# Shaping a nanobody against a DUF3768 protein

The target is a bacterial DUF3768 domain-containing protein, possibly just one domain of it. Its site is a largely hydrophobic patch of strands, bordered by loops and helices.

Target sequence: MDAIMNDVKVQRIALLNDAFRKSGFGVVLTCGVQSVHDLQVLLKAVREFNSFDENNDPYGERDFGRINWFGDKVFWKIDYYNRSMDAWEDPLSPNCQRVLTVMLADEY

Starting nanobody: QLQLVESGGGLVQAGGSMRLSCAASGTIVEYTVGWHRQAPGKQRELVAKIIANYIYYDDSVKGRFTISRDNTKNTVYLQMNSLKVEDTAVYYCAAEPIIKPDLKYWGQGTQVTVSS

Here is the predicted structure of the unmutated complex.
């Protein structure tokens, strides 16, 4: 029962994270990422990212990904903020504000 | 090391307006940026904050204050309208890295005094 309920929570978190990532809202681009080859096509690849597996997404939340982009290693990551943006918030809370950061691996 | 310098403070009559500026020594695109204030004998409190497309205001300033940022000038602004005596405080600009939220940077503060 508890393992099944945890799977349901994780699947719901993953759905929320996917919908958020595809929305284009709440995105931060680092200085390094702004100088990559064809930034707008990279951002489309981030929105459409679907290369999750047990090694790169062990908790199944779909909140982190890596893209090799014309010789650059690019990371994207979703963080969960409360309304005042000073602390972590439960990703299932209606008060959760998601921020997607797109960065170079050496910026992380 | 990010350095922050506030300006624009001073004396203003109640009901008036004032604009604070915070100039950063480097890029602020990767930072949560905001304004805090500290009135005499009180704890420092968050006034307004920006991260990405999200803006937060304390209830005491909603509808009267507007925070904004200009990433090309590495500057954060606080437009303060309909000022009240209780807005009298030292106002501090703050920045916290989004990627490595280890160290918060503060300005030296600028005094805002609202007279009746």
């Amino acid at each position: 029962m508890d393992a099944i309920m945890n799977d349901v929570k994780v699947q719901r978190i993953a759905l929320l994270n996917d919908a958020f990532r595809k929305s284009g809202f709440g995105v931060v681009l680092t200085c390094g990422v702004q100088s990559v080859h064809d930034l707008q096509v990279l951002l489309k690849a981030v929105r459409e990212f679907n290369s999750f597996d047990e090694n790169n997404d062990p908790y199944g939340e779909r909140d982190f990904g890596r893209i090799n982009w014309f010789g650059d290693k690019v990371f994207w990551k979703i963080d969960y903020y409360n309304r005042s943006m000073d602390a972590w918030e439960d990703p299932l809370s209606p008060n959760c504000q998601r921020v997607l950061t797109v960065m170079l691996a050496d910026e992380y | 090391q990010l350095q922050l310098v506030e300006s624009g403070g001073g004396l203003v009559q109640a009901g008036g307006s004032m604009r604070l500026s915070c100039a950063a020594s480097g890029t602020i695109v990767e930072y949560t940026v905001g304004w805090h204030r500290q009135a005499p004998g009180k704890q420092r409190e968050l006034v307004a904050k920006i991260i990405a497309n999200y803006i937060y205001y304390d209830d005491s300033v909603k509808g009267r204050f507007t925070i904004s940022r200009d990433n090309t000038k590495n500057t954060v602004y606080l437009q303060m309208n309909s000022l009240k005596v209780e807005d009298t405080a030292v106002y501090y600009c703050a920045a916290e890295p989004i990627i490595k939220p280890d160290l918060k940077y503060w300005g030296q503060g600028t005094q805002v005094t609202v007279s009746s």

Structures and outcomes here are all computed, with nothing measured at the bench. Numbering runs sequentially along each chain and follows no antibody scheme. Residues belong to the nanobody unless marked as the target's.

Of the nanobody's three binding loops, CDR1 starts beside target T30 and C31, CDR2 spans from target F25 to M85, and CDR3 rests on target V28, T101, M103 and Y108. Each round makes one substitution in the incumbent, the best design so far.

## The CDR3 and CDR2 surfaces

Q: Round 1 makes P101K in CDR3. How does it fare?

A: It ranks better and becomes the incumbent. The proline has no steady contact, whereas the lysine lies against target Y81 and hydrogen-bonds to it. A long, flexible chain with a polar tip plausibly suits both the tyrosine's ring and its hydroxyl.

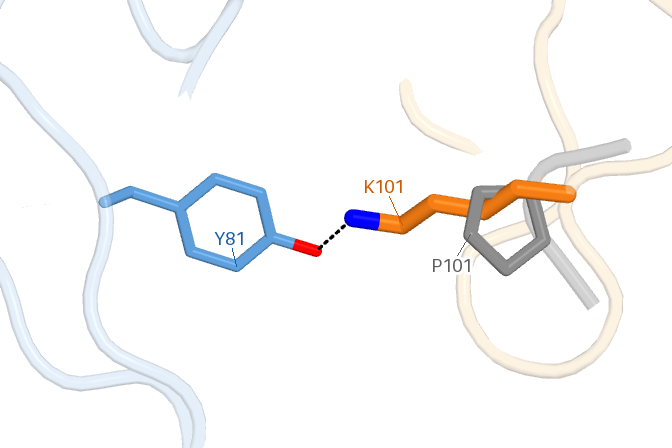
P101K is shown near target Y81, with the old side chain gray, the new one orange and the target blue. Throughout, dashed lines are the polar contacts of just the one model drawn; the text goes by what most predictions agree on, which may be fewer bonds.

Q: What follows from A52N, in CDR2, in round 2?

A: The variant ranks far worse, so A52 stays. Alanine sits against target G26, but with asparagine the complex cannot be placed reliably. Perhaps the space is too tight for a larger, polar group.

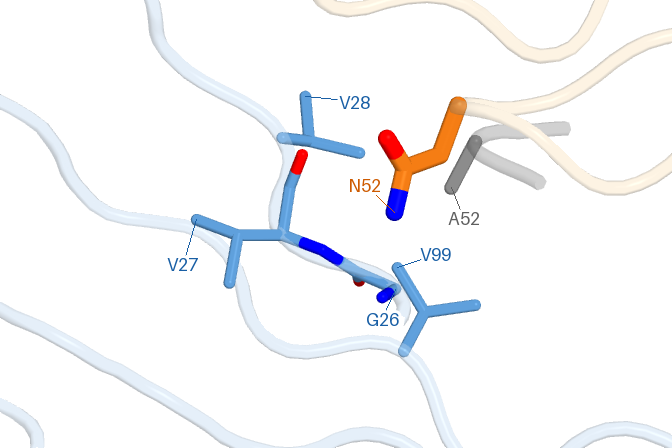
A52N is shown with target G26, V27, V28 and V99.

Q: Round 3 tries Y56Q in CDR2. What happens?

A: It underperforms badly in silico and is dropped. The tyrosine leans on target S84, while the glutamine variant yields no dependable binding geometry. Losing the flat ring may be the cause.

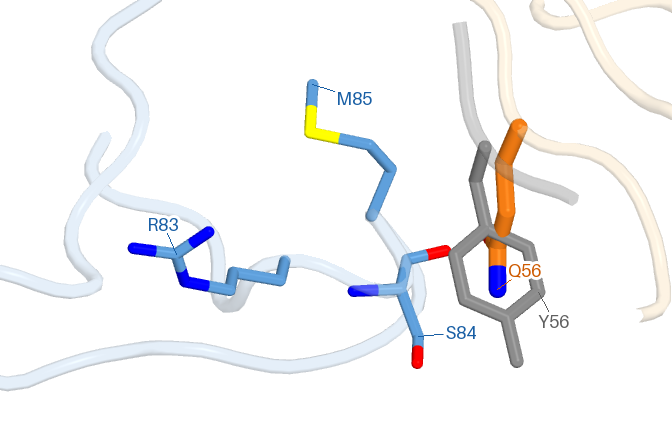
Y56Q appears beside target R83, S84 and M85.

Q: Where does I99D, in CDR3, rank in round 4?

A: Far worse, and I99 remains. Isoleucine nestles against target T101, M103 and Y108. The variant's placement is uncertain, but burying a charge among these mostly nonpolar surfaces would probably be costly.

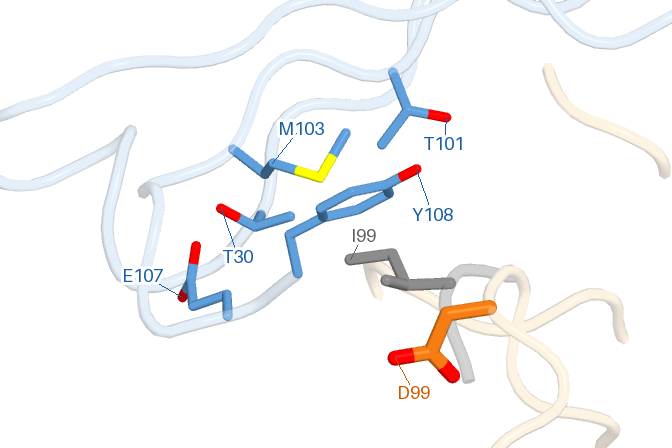
I99D is overlaid on the earlier design's pose, with target T30, T101, M103, E107 and Y108.

Q: How does round 5's Y56H compare?

A: It ranks about level, and tyrosine is retained. Histidine rests on target S84 just as tyrosine does. Set beside the glutamine result, this suggests that an aromatic ring is the useful feature.

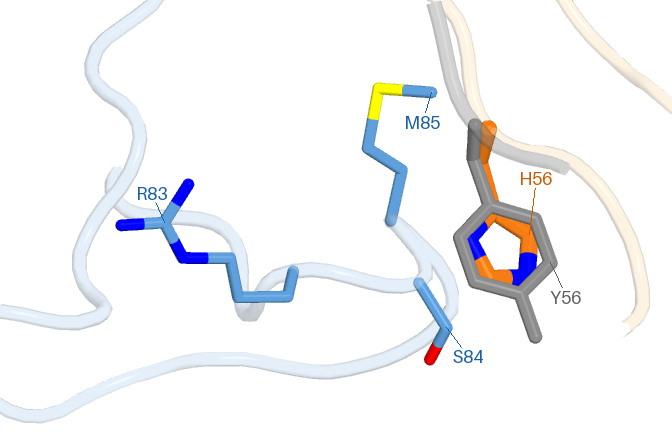
Y56H is drawn with target R83, S84 and M85.

Q: Round 6 makes I51L in CDR2. What is the result?

A: It outperforms the incumbent in silico and is carried forward. Both isomers contact target Y81, M85 and V99, so the contacts alone do not explain the gain. Leucine branches farther from the backbone and may fit this hydrophobic patch more comfortably.

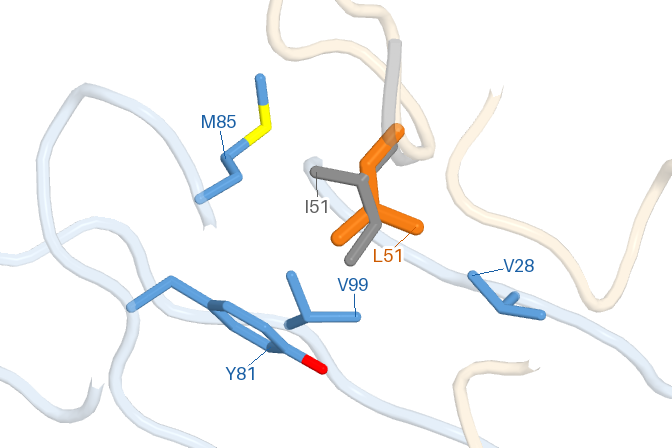
I51L is shown among target V28, Y81, M85 and V99.

## CDR1 and its neighboring loops

Q: What does T32I, in CDR1, do in round 7?

A: It ranks better and joins K101 and L51 in the incumbent. Threonine has no lasting contact, while isoleucine meets target Y81 and M85, probably extending the hydrophobic interface. Meanwhile L51 trades target Y81 for target V28, and I98 gains target T101.

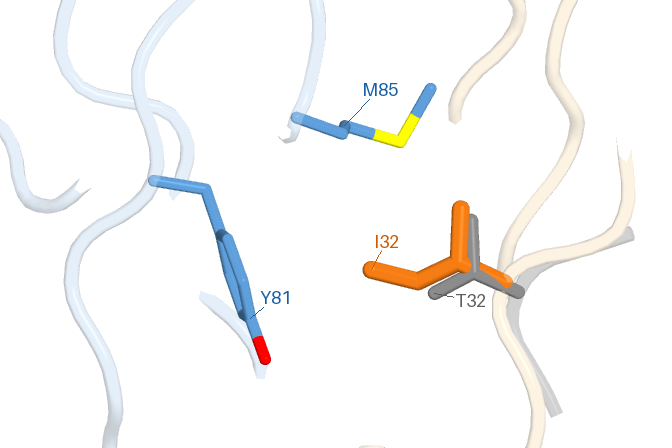
T32I appears with target Y81 and M85.

Q: Round 8 tries E30S in CDR1. How does it rank?

A: Worse, so E30 stays. Glutamate lies against target T30 and hydrogen-bonds to the target C31 backbone, though near the like charge of target E107. Serine only grazes target V28. K101 gains contacts with target D106 and E107, but I32, L51 and Y54 all lose some packing. Relieving the repulsion apparently does not repay these losses.

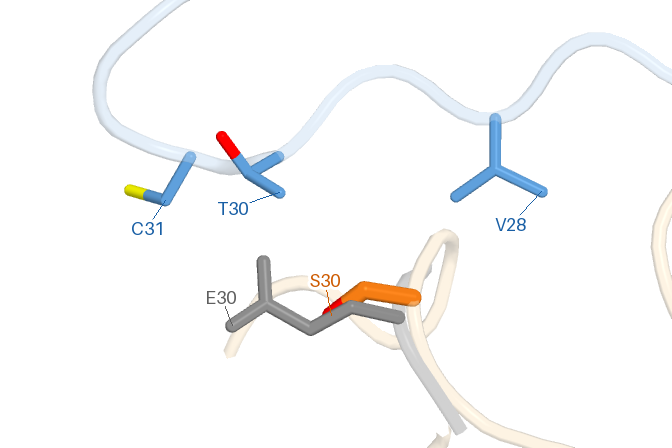
E30S is drawn beside target V28, T30 and C31.

Q: What comes of I99T, in CDR3, in round 9?

A: It underperforms in silico and is set aside. In this incumbent, isoleucine presses against target M103 and Y108; threonine merely brushes target T30, T101, M103 and E107. As with aspartate, a smaller, more polar side chain seems a poor match.

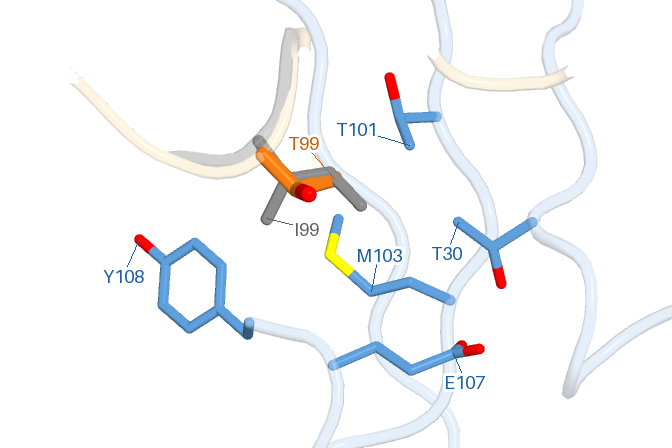
I99T is shown with target T30, T101, M103, E107 and Y108.

Q: Round 10 makes N53F in CDR2. What happens?

A: The design ranks worse, leaving N53 in place. Asparagine touches target F25 and hydrogen-bonds to the target G26 backbone. Phenylalanine contacts both without that bond, Y54 loses target F25, and L51 shifts from target V28 to Y81. Extra nonpolar surface seems not to replace the hydrogen bond.

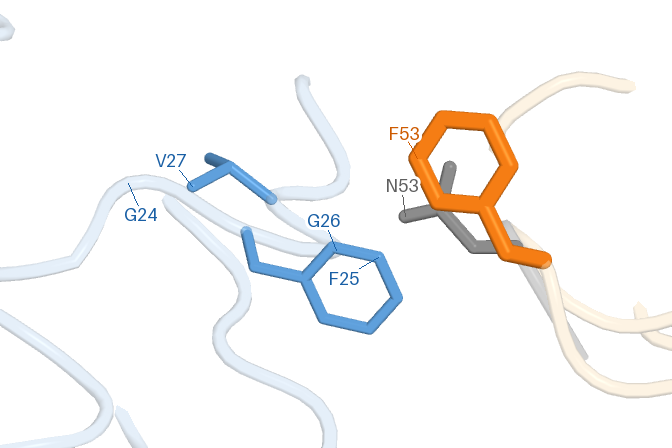
N53F appears beside target G24, F25, G26 and V27.

Q: How does K49I, in CDR2, fare in round 11?

A: It ranks far worse and is discarded. Lysine lies along target M85 and hydrogen-bonds to the backbone of target S84 and M85. Isoleucine touches both residues but makes neither bond, and I98 moves from target T101 to Y81. Lysine's amino group probably anchors this target loop in a way that a hydrocarbon cannot.

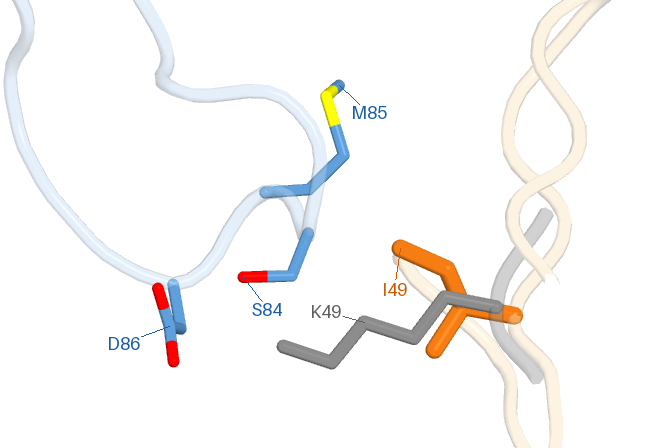
K49I is drawn with target S84, M85 and D86.

Q: Round 12 tries E30D in CDR1. What is the outcome?

A: Aspartate underperforms in silico, and glutamate is kept. Contact with target T30 survives, but the bond to the target C31 backbone goes, as does the closeness to target E107. Together with serine, this points to reach mattering more than charge alone.

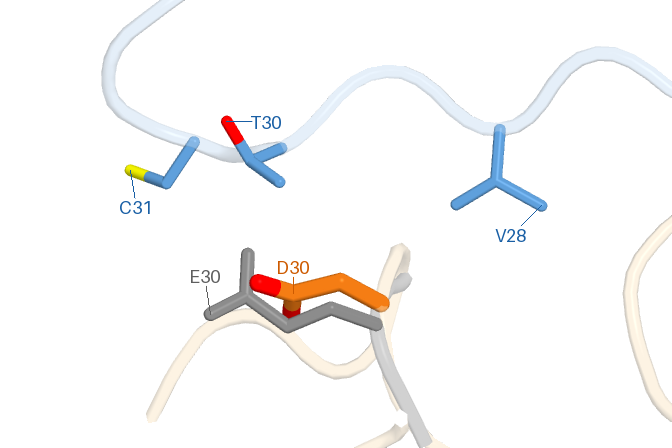
E30D is shown near target V28, T30 and C31.

## Along CDR2 and across to CDR3

Q: Where does N53P rank in round 13?

A: It ranks worse and is not adopted. Like phenylalanine, proline touches target F25 and G26 without asparagine's hydrogen bond, which again may explain the drop. Its rigid ring could also reshape the loop, since A52 loses target G26 and L51 loses target V28.

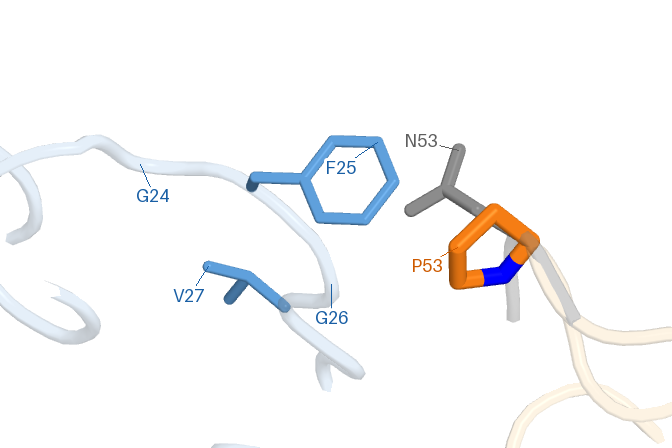
N53P is drawn with target G24, F25, G26 and V27.

Q: Round 14 makes I55L in CDR2. How does it compare?

A: The ranking hardly moves, and I55 stays. Either side chain only skims target M85, so changing the branching probably alters little at the interface.

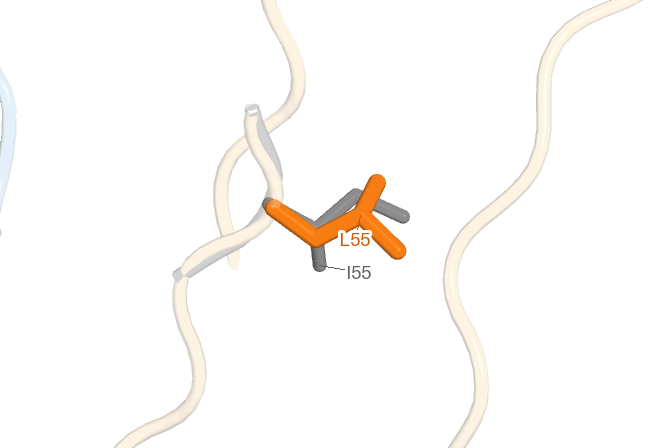
I55L is shown with no target residue close enough to draw.

Q: What does Y56T do in round 15?

A: It underperforms in silico, so tyrosine remains. The ring now rests on target R83 and S84. Threonine exchanges that packing for a hydrogen bond to the target R83 backbone, while V29 picks up target T30. These gains seem insufficient, consistent with the ring preference suggested by glutamine and histidine.

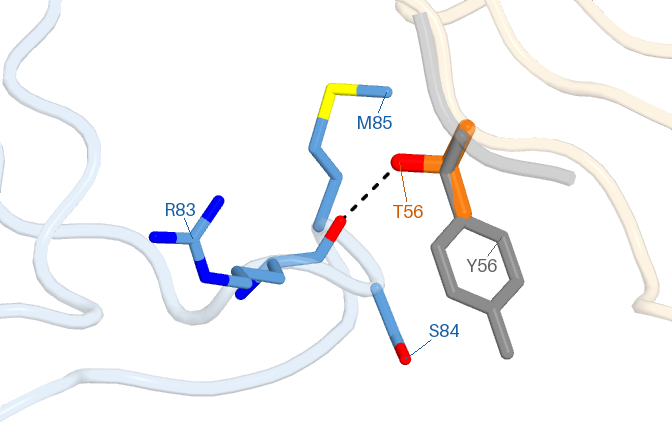
Y56T appears with target R83, S84 and M85.

Q: Round 16 tries N53D. What follows?

A: It roughly ties with the incumbent, which stands. Aspartate keeps the bond to the target G26 backbone, although it gives up target F25 and Y54 loses target M85. Of the substitutions here, only this one preserves both bond and rank, suggesting that the two are linked.

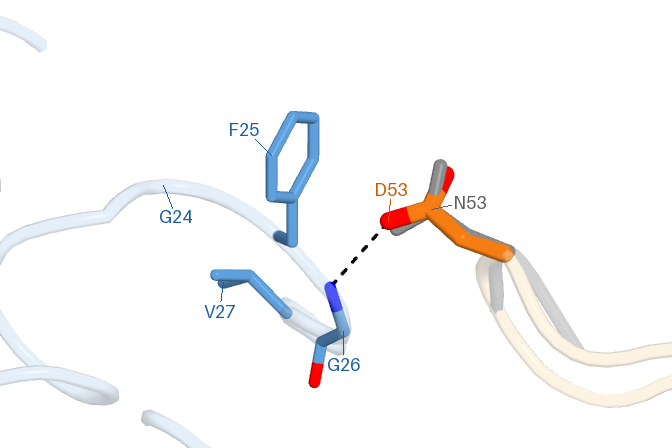
N53D is shown beside target G24, F25, G26 and V27.

Q: How does I98W, in CDR3, fare in round 17?

A: It ranks worse, and I98 is retained. Isoleucine contacts target V28 and T101; tryptophan spreads over target V28, Y81 and V99 and hydrogen-bonds to target T101. E30, K49 and A52 gain packing too. However, I32 loses target Y81, L51 loses target V99, and K49 loses its bond to the target M85 backbone. The bulky ring may disturb more valuable interactions than it adds.

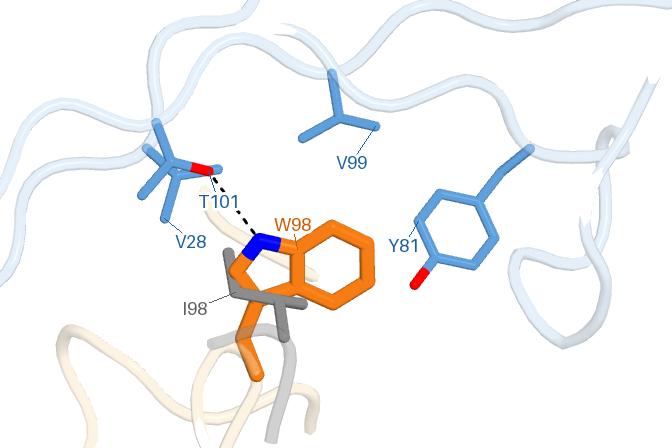
I98W is drawn among target V28, Y81, V99 and T101.

Q: Round 18 makes I50L in CDR2. What is the result?

A: It ranks about the same, and I50 stays. Both residues make only glancing contact with target M85. L51 switches from target V28 to Y81, with no evident net effect.

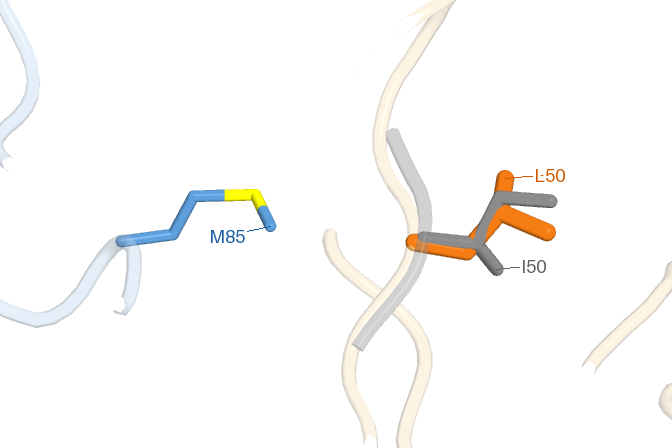
I50L appears near target M85.

## What the target wants

The best design is the incumbent from round 7, carrying T32I, I51L and P101K. It ranks far better than the start, and its interface is predicted with confidence.

Final nanobody: QLQLVESGGGLVQAGGSMRLSCAASGTIVEYIVGWHRQAPGKQRELVAKILANYIYYDDSVKGRFTISRDNTKNTVYLQMNSLKVEDTAVYYCAAEPIIKKDLKYWGQGTQVTVSS

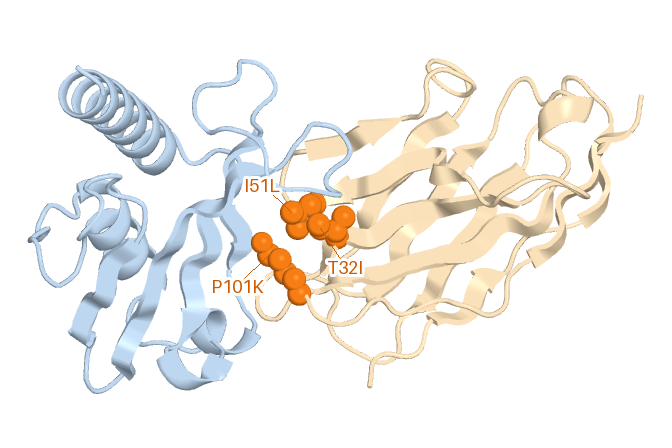
The final complex shows the target in pale blue, the nanobody in pale orange and the substituted side chains as orange spheres.

The predictions favor medium-sized aliphatic side chains over the hydrophobic center: I32 on target Y81 and M85, L51 on target V28 and V99, I98 on target V28 and T101, and I99 on target M103 and Y108.

Around that center, they favor polar groups that reach the target's backbone: K49 to target S84 and M85, E30 to target C31, and asparagine or aspartate at 53 to target G26. K101 adds a hydrogen bond to target Y81. Position 56 does best with a ring, either tyrosine or histidine, and position 52 appears to prefer a small residue. Y54 contacts the target broadly and bonds to the target R98 backbone, while T27 touches target C31, but neither is tested.

The predictions argue against shortening E30, putting asparagine at 52 or tryptophan at 98, removing the ring at 56, and making 99 small and polar. They also disfavor trading the hydrogen bonds at 49 and 53 for nonpolar contact.